The target is the transcriptional antiterminator Rof from Cyclonatronum.

Target sequence: MSESEAPYTPIACALYDELERLAIRREEVRIVFRDLGQEHSRTDVIADVFSRDKQEFIKLKSGMEIRLDRLVSAGGIRFAGDHC

Starting antibody Fv, numbered sequentially along each chain: VH: QVQLQQSDAELVKPGASVKISCKASGYNISEHIMHWAKQKPEQGLEWIGYIRPNNGNTKYNEKFKGKATLTADKSSSTAYMQLNSLTSEDSAVYFCKRTFLFHWGQGTTLTVSS VL: DIQMTQSPASLSVSVGETVTITCRASENINNDLAWYQQKQGKSPQLLVYAASKLADGVPSRFSGSGSGTQYSLKINSLQSEDFGSYYCQHLDRYPWTFGGGTRLEIK

Co-folded model of the target and the binder:
Amino acid sequence: MSESEAPYTPIACALYDELERLAIRREEVRIVFRDLGQEHSRTDVIADVFSRDKQEFIKLKSGMEIRLDRLVSAGGIRFAGDHC
Amino acid sequence: QVQLQQSDAELVKPGASVKISCKASGYNISEHIMHWAKQKPEQGLEWIGYIRPNNGNTKYNEKFKGKATLTADKSSSTAYMQLNSLTSEDSAVYFCKRTFLFHWGQGTTLTVSS
Amino acid sequence: DIQMTQSPASLSVSVGETVTITCRASENINNDLAWYQQKQGKSPQLLVYAASKLADGVPSRFSGSGSGTQYSLKINSLQSEDFGSYYCQHLDRYPWTFGGGTRLEIK
Repeated sequence: MSESEAPYTPIACALYDELERLAIRREEVRIVFRDLGQEHSRTDVIADVFSRDKQEFIKLKSGMEIRLDRLVSAGGIRFAGDHC
Repeated sequence: QVQLQQSDAELVKPGASVKISCKASGYNISEHIMHWAKQKPEQGLEWIGYIRPNNGNTKYNEKFKGKATLTADKSSSTAYMQLNSLTSEDSAVYFCKRTFLFHWGQGTTLTVSS
Repeated sequence: DIQMTQSPASLSVSVGETVTITCRASENINNDLAWYQQKQGKSPQLLVYAASKLADGVPSRFSGSGSGTQYSLKINSLQSEDFGSYYCQHLDRYPWTFGGGTRLEIK
């Protein structure tokens, strides 16, 4: 089973609020996320934070979309398993 | 294009309740947070709170807990704010806005008159 | 809660003049500050976000500056359409709070 097919686990409300703050700033930040069992890192701008089909995502300026439960960190903020 | 259309001005008596609507067009309301704000000439602008229509979660400014209740109806693409136990202090213009849409609904004037 | 102190409360100025409006935050807000223009009877319109970034379509005679707790909005060569009210807002954390506003009137 690929990680893209796993059920979505919502992140904590406070962490969602932090992602919105980063998106409002429109500044380049370091984003670390997991995909296919591996960590990836890139520097990009969070352009949008949105929901689709009861799942939540960030959209990067590059066009990449990352489901929030795949985030390890963004802009120095770490994402734990706490839920909203 | 994205637009937020609010309900018409209201004239109500103290002690009543009112429900102000904010209809979104040009996007799916469940995709983004909706914020609400209050404006009085002498007190300026105050943030009331938000709702995440996707799941119904809310966050309120402590000043408005118990006064305002935020809801949303995904099928009609409409967010609502109910204000209870109205007094003259609630007379104001109320706005809805989306976080990443940097302009606001047109505003709804509420007048509470004895 | 972070208090935003905006000054002046009002200004009477002529077309062509340069205007500076200030906001002071009671705590560091990390440049998470927006400026709005509001015409009478209308909703606020975004001018500046992130302290210094102009919103799309805003004329370059507007500029924002500042950091930490001190922020300013400058309007160079004021035009007749610039009269109205101006508000700052911090977005660093909840609750979001606004400055008290500045009413800009034609002399």

All structures and outcomes here come from computational prediction, and none has been measured in an experiment.

## Step 1: VH Y50F

VH Y50F, in CDR-H2, gives a much poorer predicted binder. The tyrosine hydrogen-bonds to target D17, whereas the variant cannot be placed reliably on the target. Phenylalanine lacks only the hydroxyl, which suggests that this bond is an important anchor. The parent is kept.

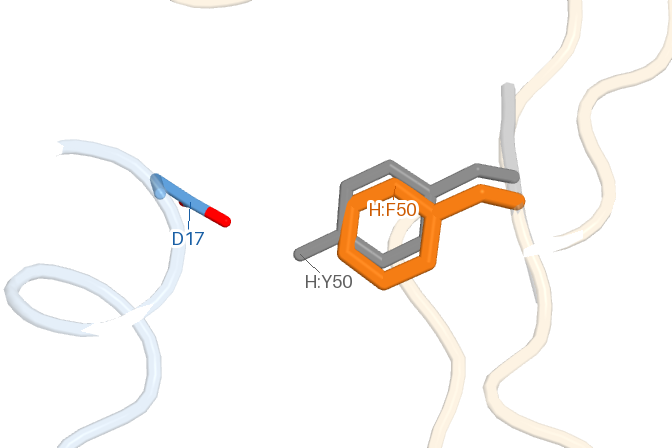
VH Y50F beside target D17, with the old side chain in gray, the new one in orange and target residues in blue. Each close-up shows one of several predicted models, with close polar atoms joined by dashes; the text follows the consensus of the predictions, so the two can differ.

## Step 2: VH T99R

With VH T99R, in CDR-H3, the modelled interaction gets stronger. Threonine hydrogen-bonds to target E20 and touches I24, while arginine forms a salt bridge with target D48. VH L101 also comes to rest against target I24, and VL D32 loses its packing against target R25. A long, positive side chain appears to suit this acidic region, and the variant becomes the parent.

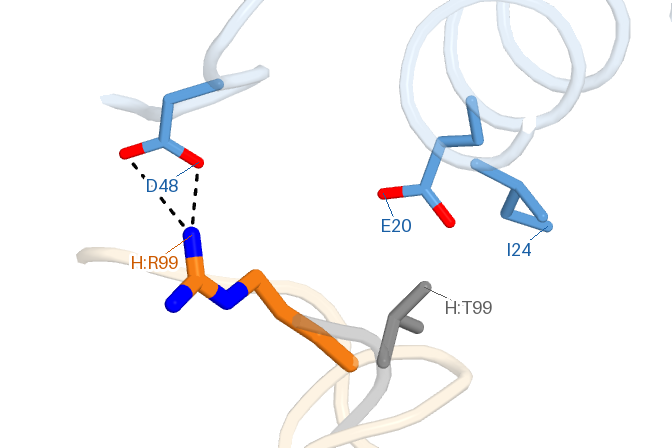
VH T99R with target E20, I24 and D48.

## Step 3: VH I33N, F100G and F102P

The combination of VH I33N, F100G and F102P ranks worse. In CDR-H1, I33 only grazes target Y16 and E20, and its replacement hydrogen-bonds to E20. In CDR-H3, F100 lies against target E20, A23 and I24, and F102 brushes R26, but neither replacement holds a steady contact. VH R99 gains packing and a salt bridge with target E20. The loss cannot be assigned to any one substitution, and none is carried forward.

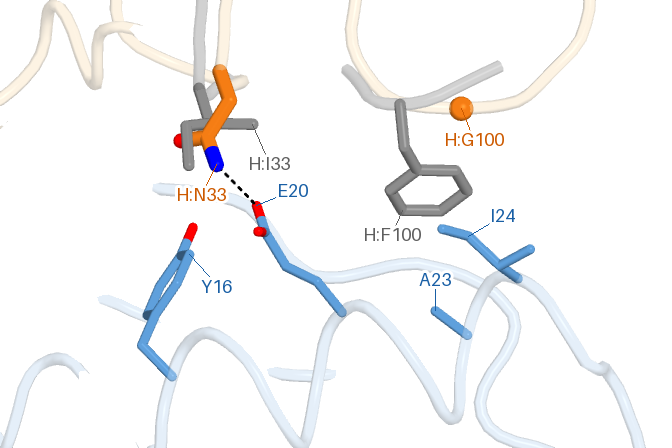
VH I33N and F100G with target Y16, E20, A23 and I24.

## Step 4: VH N54K

VH N54K, in CDR-H2, ranks far worse. Asparagine sits against target E56, but the lysine variant yields no dependable binding pose. Lysine could in principle pair with E56, yet target K54 is also nearby, so a positive charge may be hard to accommodate. The parent stays.

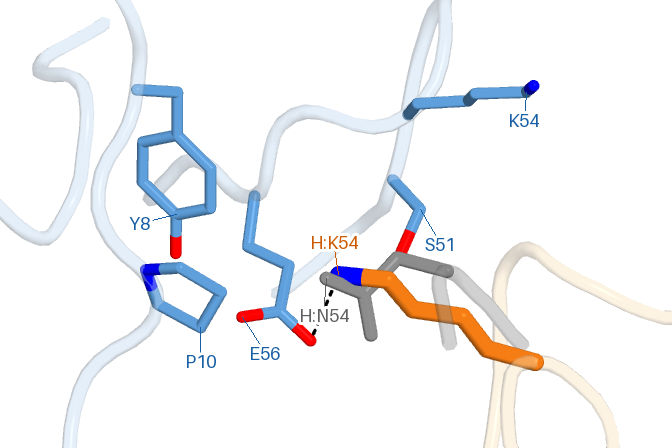
VH N54K among target Y8, P10, S51, K54 and E56.

## Step 5: VH R99M

The modelled interaction weakens with VH R99M. The salt bridge to target D48 disappears, and methionine leans on E20 instead. VL Y94 gains a hydrogen bond to target E20, and the packing of VL D32 shifts from target R21 to R25. Since methionine is long but neutral, the charge of arginine probably matters. R99 is retained.

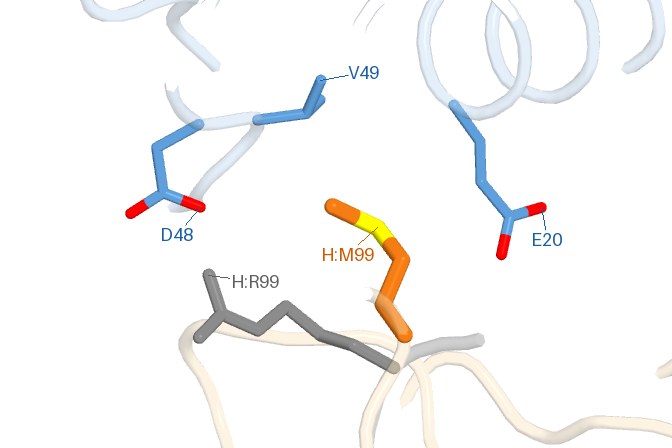
VH R99M with target E20, D48 and V49.

## Step 6: VH N54L

VH N54L makes a better predicted binder. Where asparagine touches only target E56, leucine nestles among Y8, P10, K54 and E56. The rings of Y8 and P10 and the aliphatic parts of K54 and E56 plausibly form a surface that prefers a nonpolar partner, consistent with the lysine result.

Elsewhere, VH N57 meets target C13, VL D92 forms a salt bridge with target R25, and VL D32 moves its packing from R21 to R25. VH L101 loses contact with target I24, and VL N30 loses its backbone hydrogen bond to R25. L54 joins the parent.

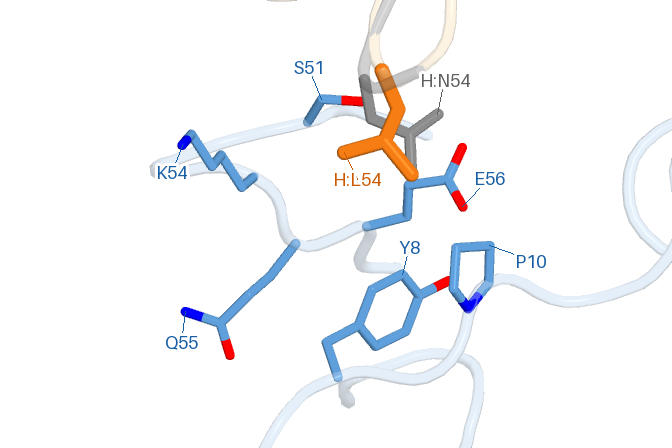
VH N54L among target Y8, P10, S51, K54, Q55 and E56.

## Step 7: VH I33F, R52K and R99G

Together, VH I33F, R52K and R99G rank far worse. In the parent, I33 lightly touches target Y16 and E20, and R99 pairs with D48. R52, in CDR-H2, hydrogen-bonds to the backbone of target I11, lies against Y16 and forms a salt bridge with E56. No reliable complex is predicted for the variant. Glycine cannot reach D48, and lysine may not reproduce the hydrogen bonding of arginine, but these effects are not separated from that of the bulkier F33. The parent is unchanged.

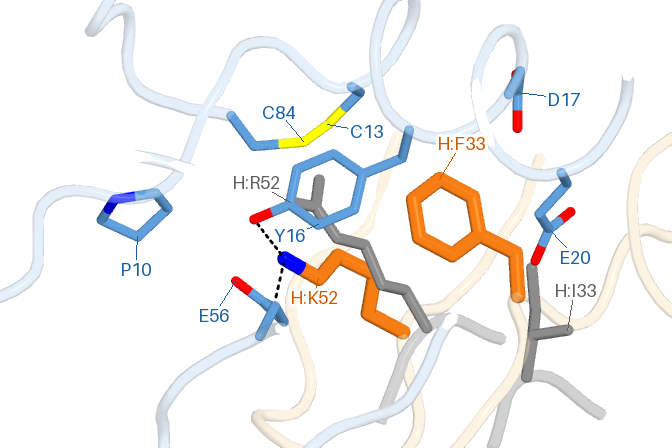
VH R52K and I33F with target P10, C13, Y16, D17, E20, E56 and C84.

## Step 8: VH F100G

On its own, VH F100G strengthens the modelled interaction. Phenylalanine covers target E20, A23 and I24, while glycine makes only faint contact with E20 and I24. Other residues close in: VH I33 rests against target E20, VH H35 hydrogen-bonds to it, and VH L101 returns to I24. VL L91 loses its contact with target I24, and VL D92 its salt bridge with R25.

Removing the ring may let the neighbouring residues fit the target helix more closely. The loss in step 3 may therefore reflect the accompanying substitutions or the different parent. G100 is carried forward.

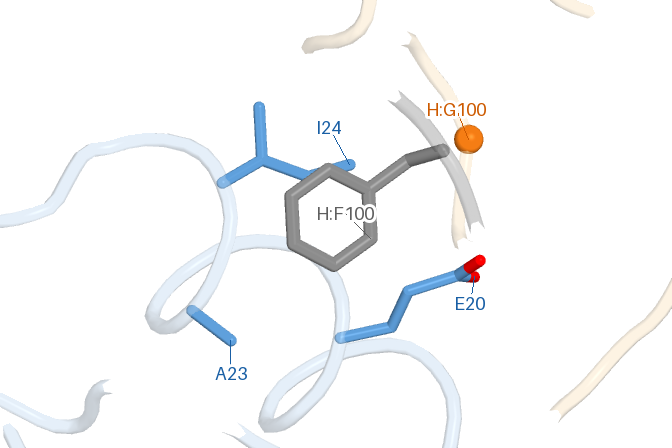
VH F100G facing target E20, A23 and I24.

## Step 9: VL Y49F

VL Y49F, a framework substitution, leaves the ranking about the same. Both rings lie against target R26, so the hydroxyl seems dispensable here, unlike that of VH Y50. The parent keeps its tyrosine.

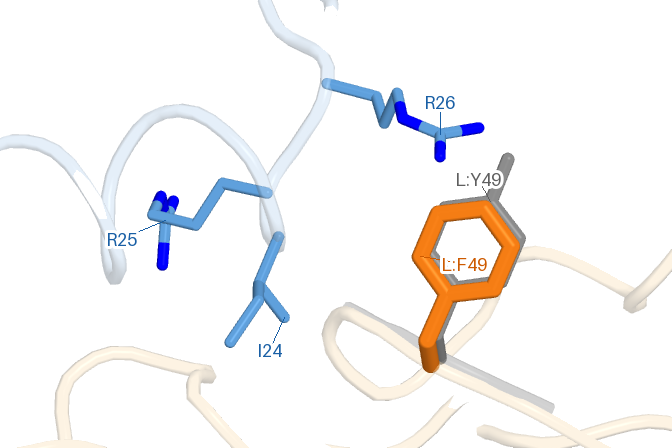
VL Y49F with target I24, R25 and R26.

## Step 10: VH G100Y

VH G100Y is a poorer predicted binder. Tyrosine replaces the faint contacts of glycine with packing against target E20, A23 and I24, much like the original phenylalanine. Both aromatic residues thus rank below glycine despite touching more of the target, possibly because a ring crowds the interface or constrains the loop. G100 stays.

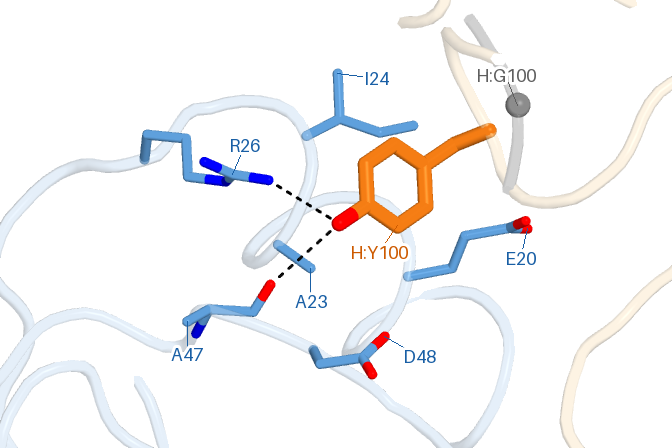
VH G100Y with target E20, A23, I24, R26, A47 and D48.

## Step 11: VH H32L

The modelled interaction becomes much weaker with VH H32L, in CDR-H1. Histidine hydrogen-bonds to target D48 and fits against both D48 and F50, while leucine keeps only the F50 contact. The position appears to need a polar group for the carboxylate as well as a surface for the aromatic ring. H32 is retained.

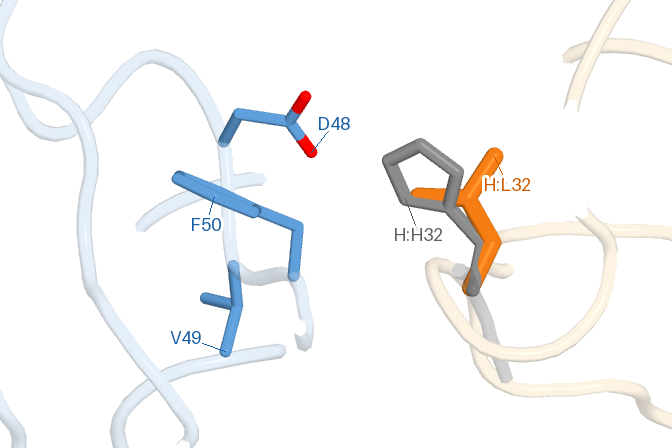
VH H32L with target D48, V49 and F50.

## Step 12: VH E31D

VH E31D, also in CDR-H1, ranks worse. Both residues make the same backbone-to-backbone hydrogen bond with target S51, so the contacts do not explain the difference. The substitution is not kept.

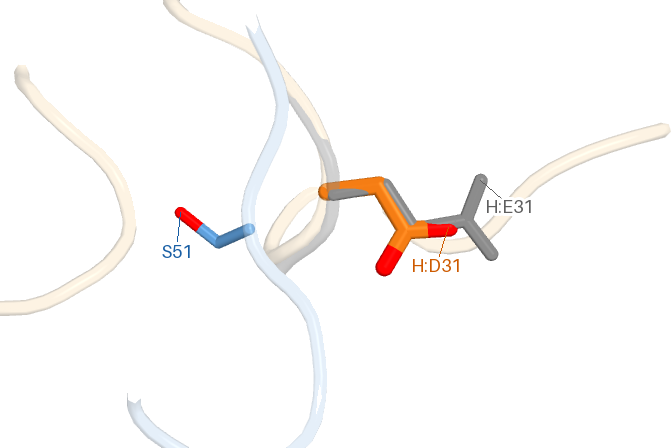
VH E31D beside target S51.

## Step 13: VH E31K, VH F102Q and VL D92A

Combining VH E31K, VH F102Q and VL D92A gives a better predicted binder. K31 preserves the backbone hydrogen bond with target S51 and adds packing against F50. VH position 102 only brushes target R26 before and after, as does VL position 92, in CDR-L3, with target R21.

VH R99 now lies against target E20 and V49, adds a salt bridge with E20 and is no longer close to the like charge of R26. VH I33 and H35 give up their packing and hydrogen bond, respectively, with target E20. The improved surroundings of R99 may contribute, but no single substitution can be credited. All three enter the parent.

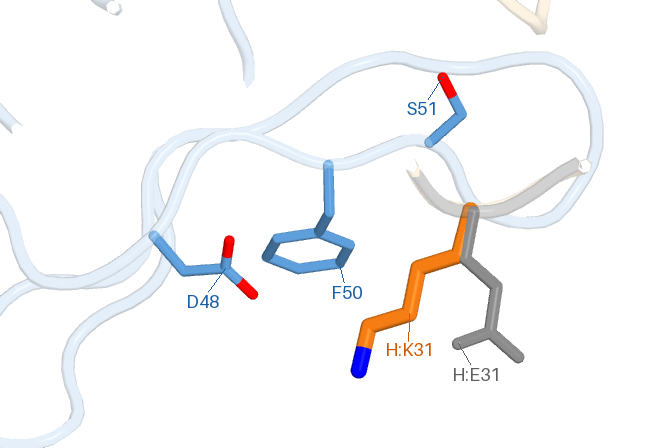
VH E31K with target D48, F50 and S51.

## Step 14: VH K31S

With VH K31S, the modelled interaction is essentially unchanged. Serine loses the contact with target F50 but keeps the backbone hydrogen bond to S51. Neither the positive charge of lysine nor its packing therefore seems necessary. K31 remains in the parent.

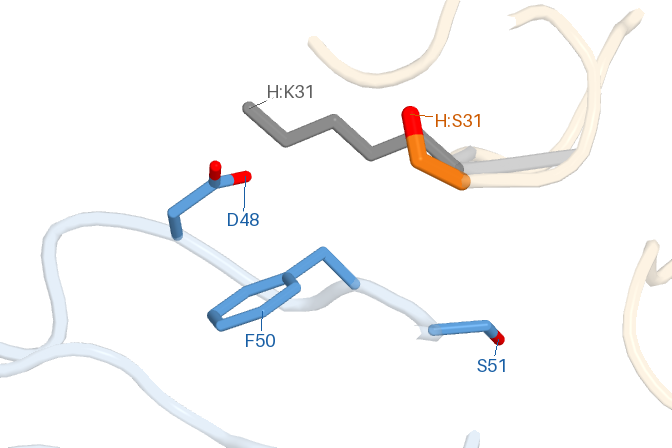
VH K31S with target D48, F50 and S51.

## Step 15: VH H32N, R52D and R99M

A much poorer predicted binder results from VH H32N, R52D and R99M. In the parent, H32 engages target D48 and F50, R52 engages I11, Y16 and E56, and R99 engages E20, D48 and V49. The variant has no trustworthy pose. It removes the positive partners of target E20, D48 and E56 and may set an aspartate against E56, so lost charge complementarity is a likely cause, although the individual shares are unknown. The parent is kept.

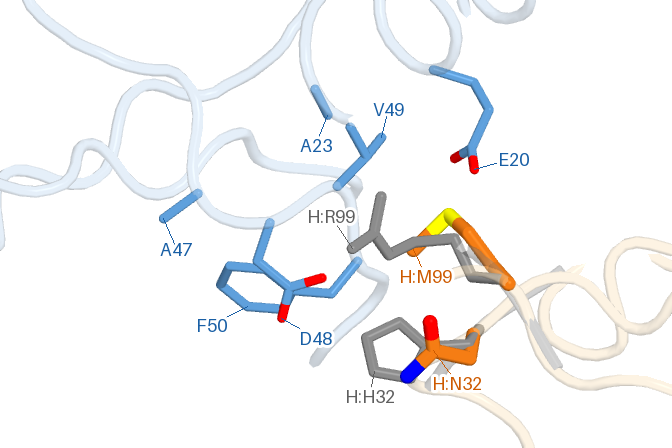
VH R99M and H32N, with the variant laid onto the parent's pose, near target E20, A23, A47, D48, V49 and F50.

## Final design

The best design is the one from step 13, which carries VH E31K, N54L, T99R, F100G and F102Q together with VL D92A. It ranks far better than the starting Fv, and its interface is predicted with confidence.

Final sequence: VH: QVQLQQSDAELVKPGASVKISCKASGYNISKHIMHWAKQKPEQGLEWIGYIRPLNGNTKYNEKFKGKATLTADKSSSTAYMQLNSLTSEDSAVYFCKRRGLQHWGQGTTLTVSS VL: DIQMTQSPASLSVSVGETVTITCRASENINNDLAWYQQKQGKSPQLLVYAASKLADGVPSRFSGSGSGTQYSLKINSLQSEDFGSYYCQHLARYPWTFGGGTRLEIK

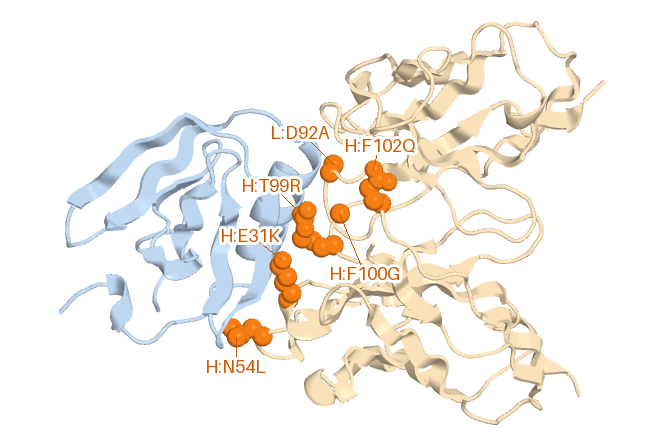
The final complex, with the target in pale blue, the binder in pale orange and side chains that differ from the start as orange spheres.

## What the predictions favor

The predictions favor a binder that meets the target's acidic residues with hydrogen-bond donors and positive charges. Single substitutions support tyrosine at VH 50 for target D17, histidine at VH 32 for D48 and F50, and arginine at VH 99 for D48 and, in the final model, E20. They also favor nonpolar leucine at VH 54, against target Y8 and P10, and glycine at VH 100, facing the helix that carries E20 and I24. VH 31 binds target S51 through its backbone and accepts lysine or serine, while VL 49 accepts tyrosine or phenylalanine against target R26.

Other contacts appear in the model but are not tested in isolation. VH R52 and K59 pair with target E56 and D17, respectively, and VH L101 and VL W96 cover target I24. On the basic side of the site, VL D32 pairs with target R21 and R25, and VL K53 bonds to the backbone of R25 and R26.

The predictions argue against removing the polar groups at VH 32 and 50 or the charge at VH 99. They also disfavor lysine at VH 54, aspartate at VH 31 and an aromatic ring at VH 100.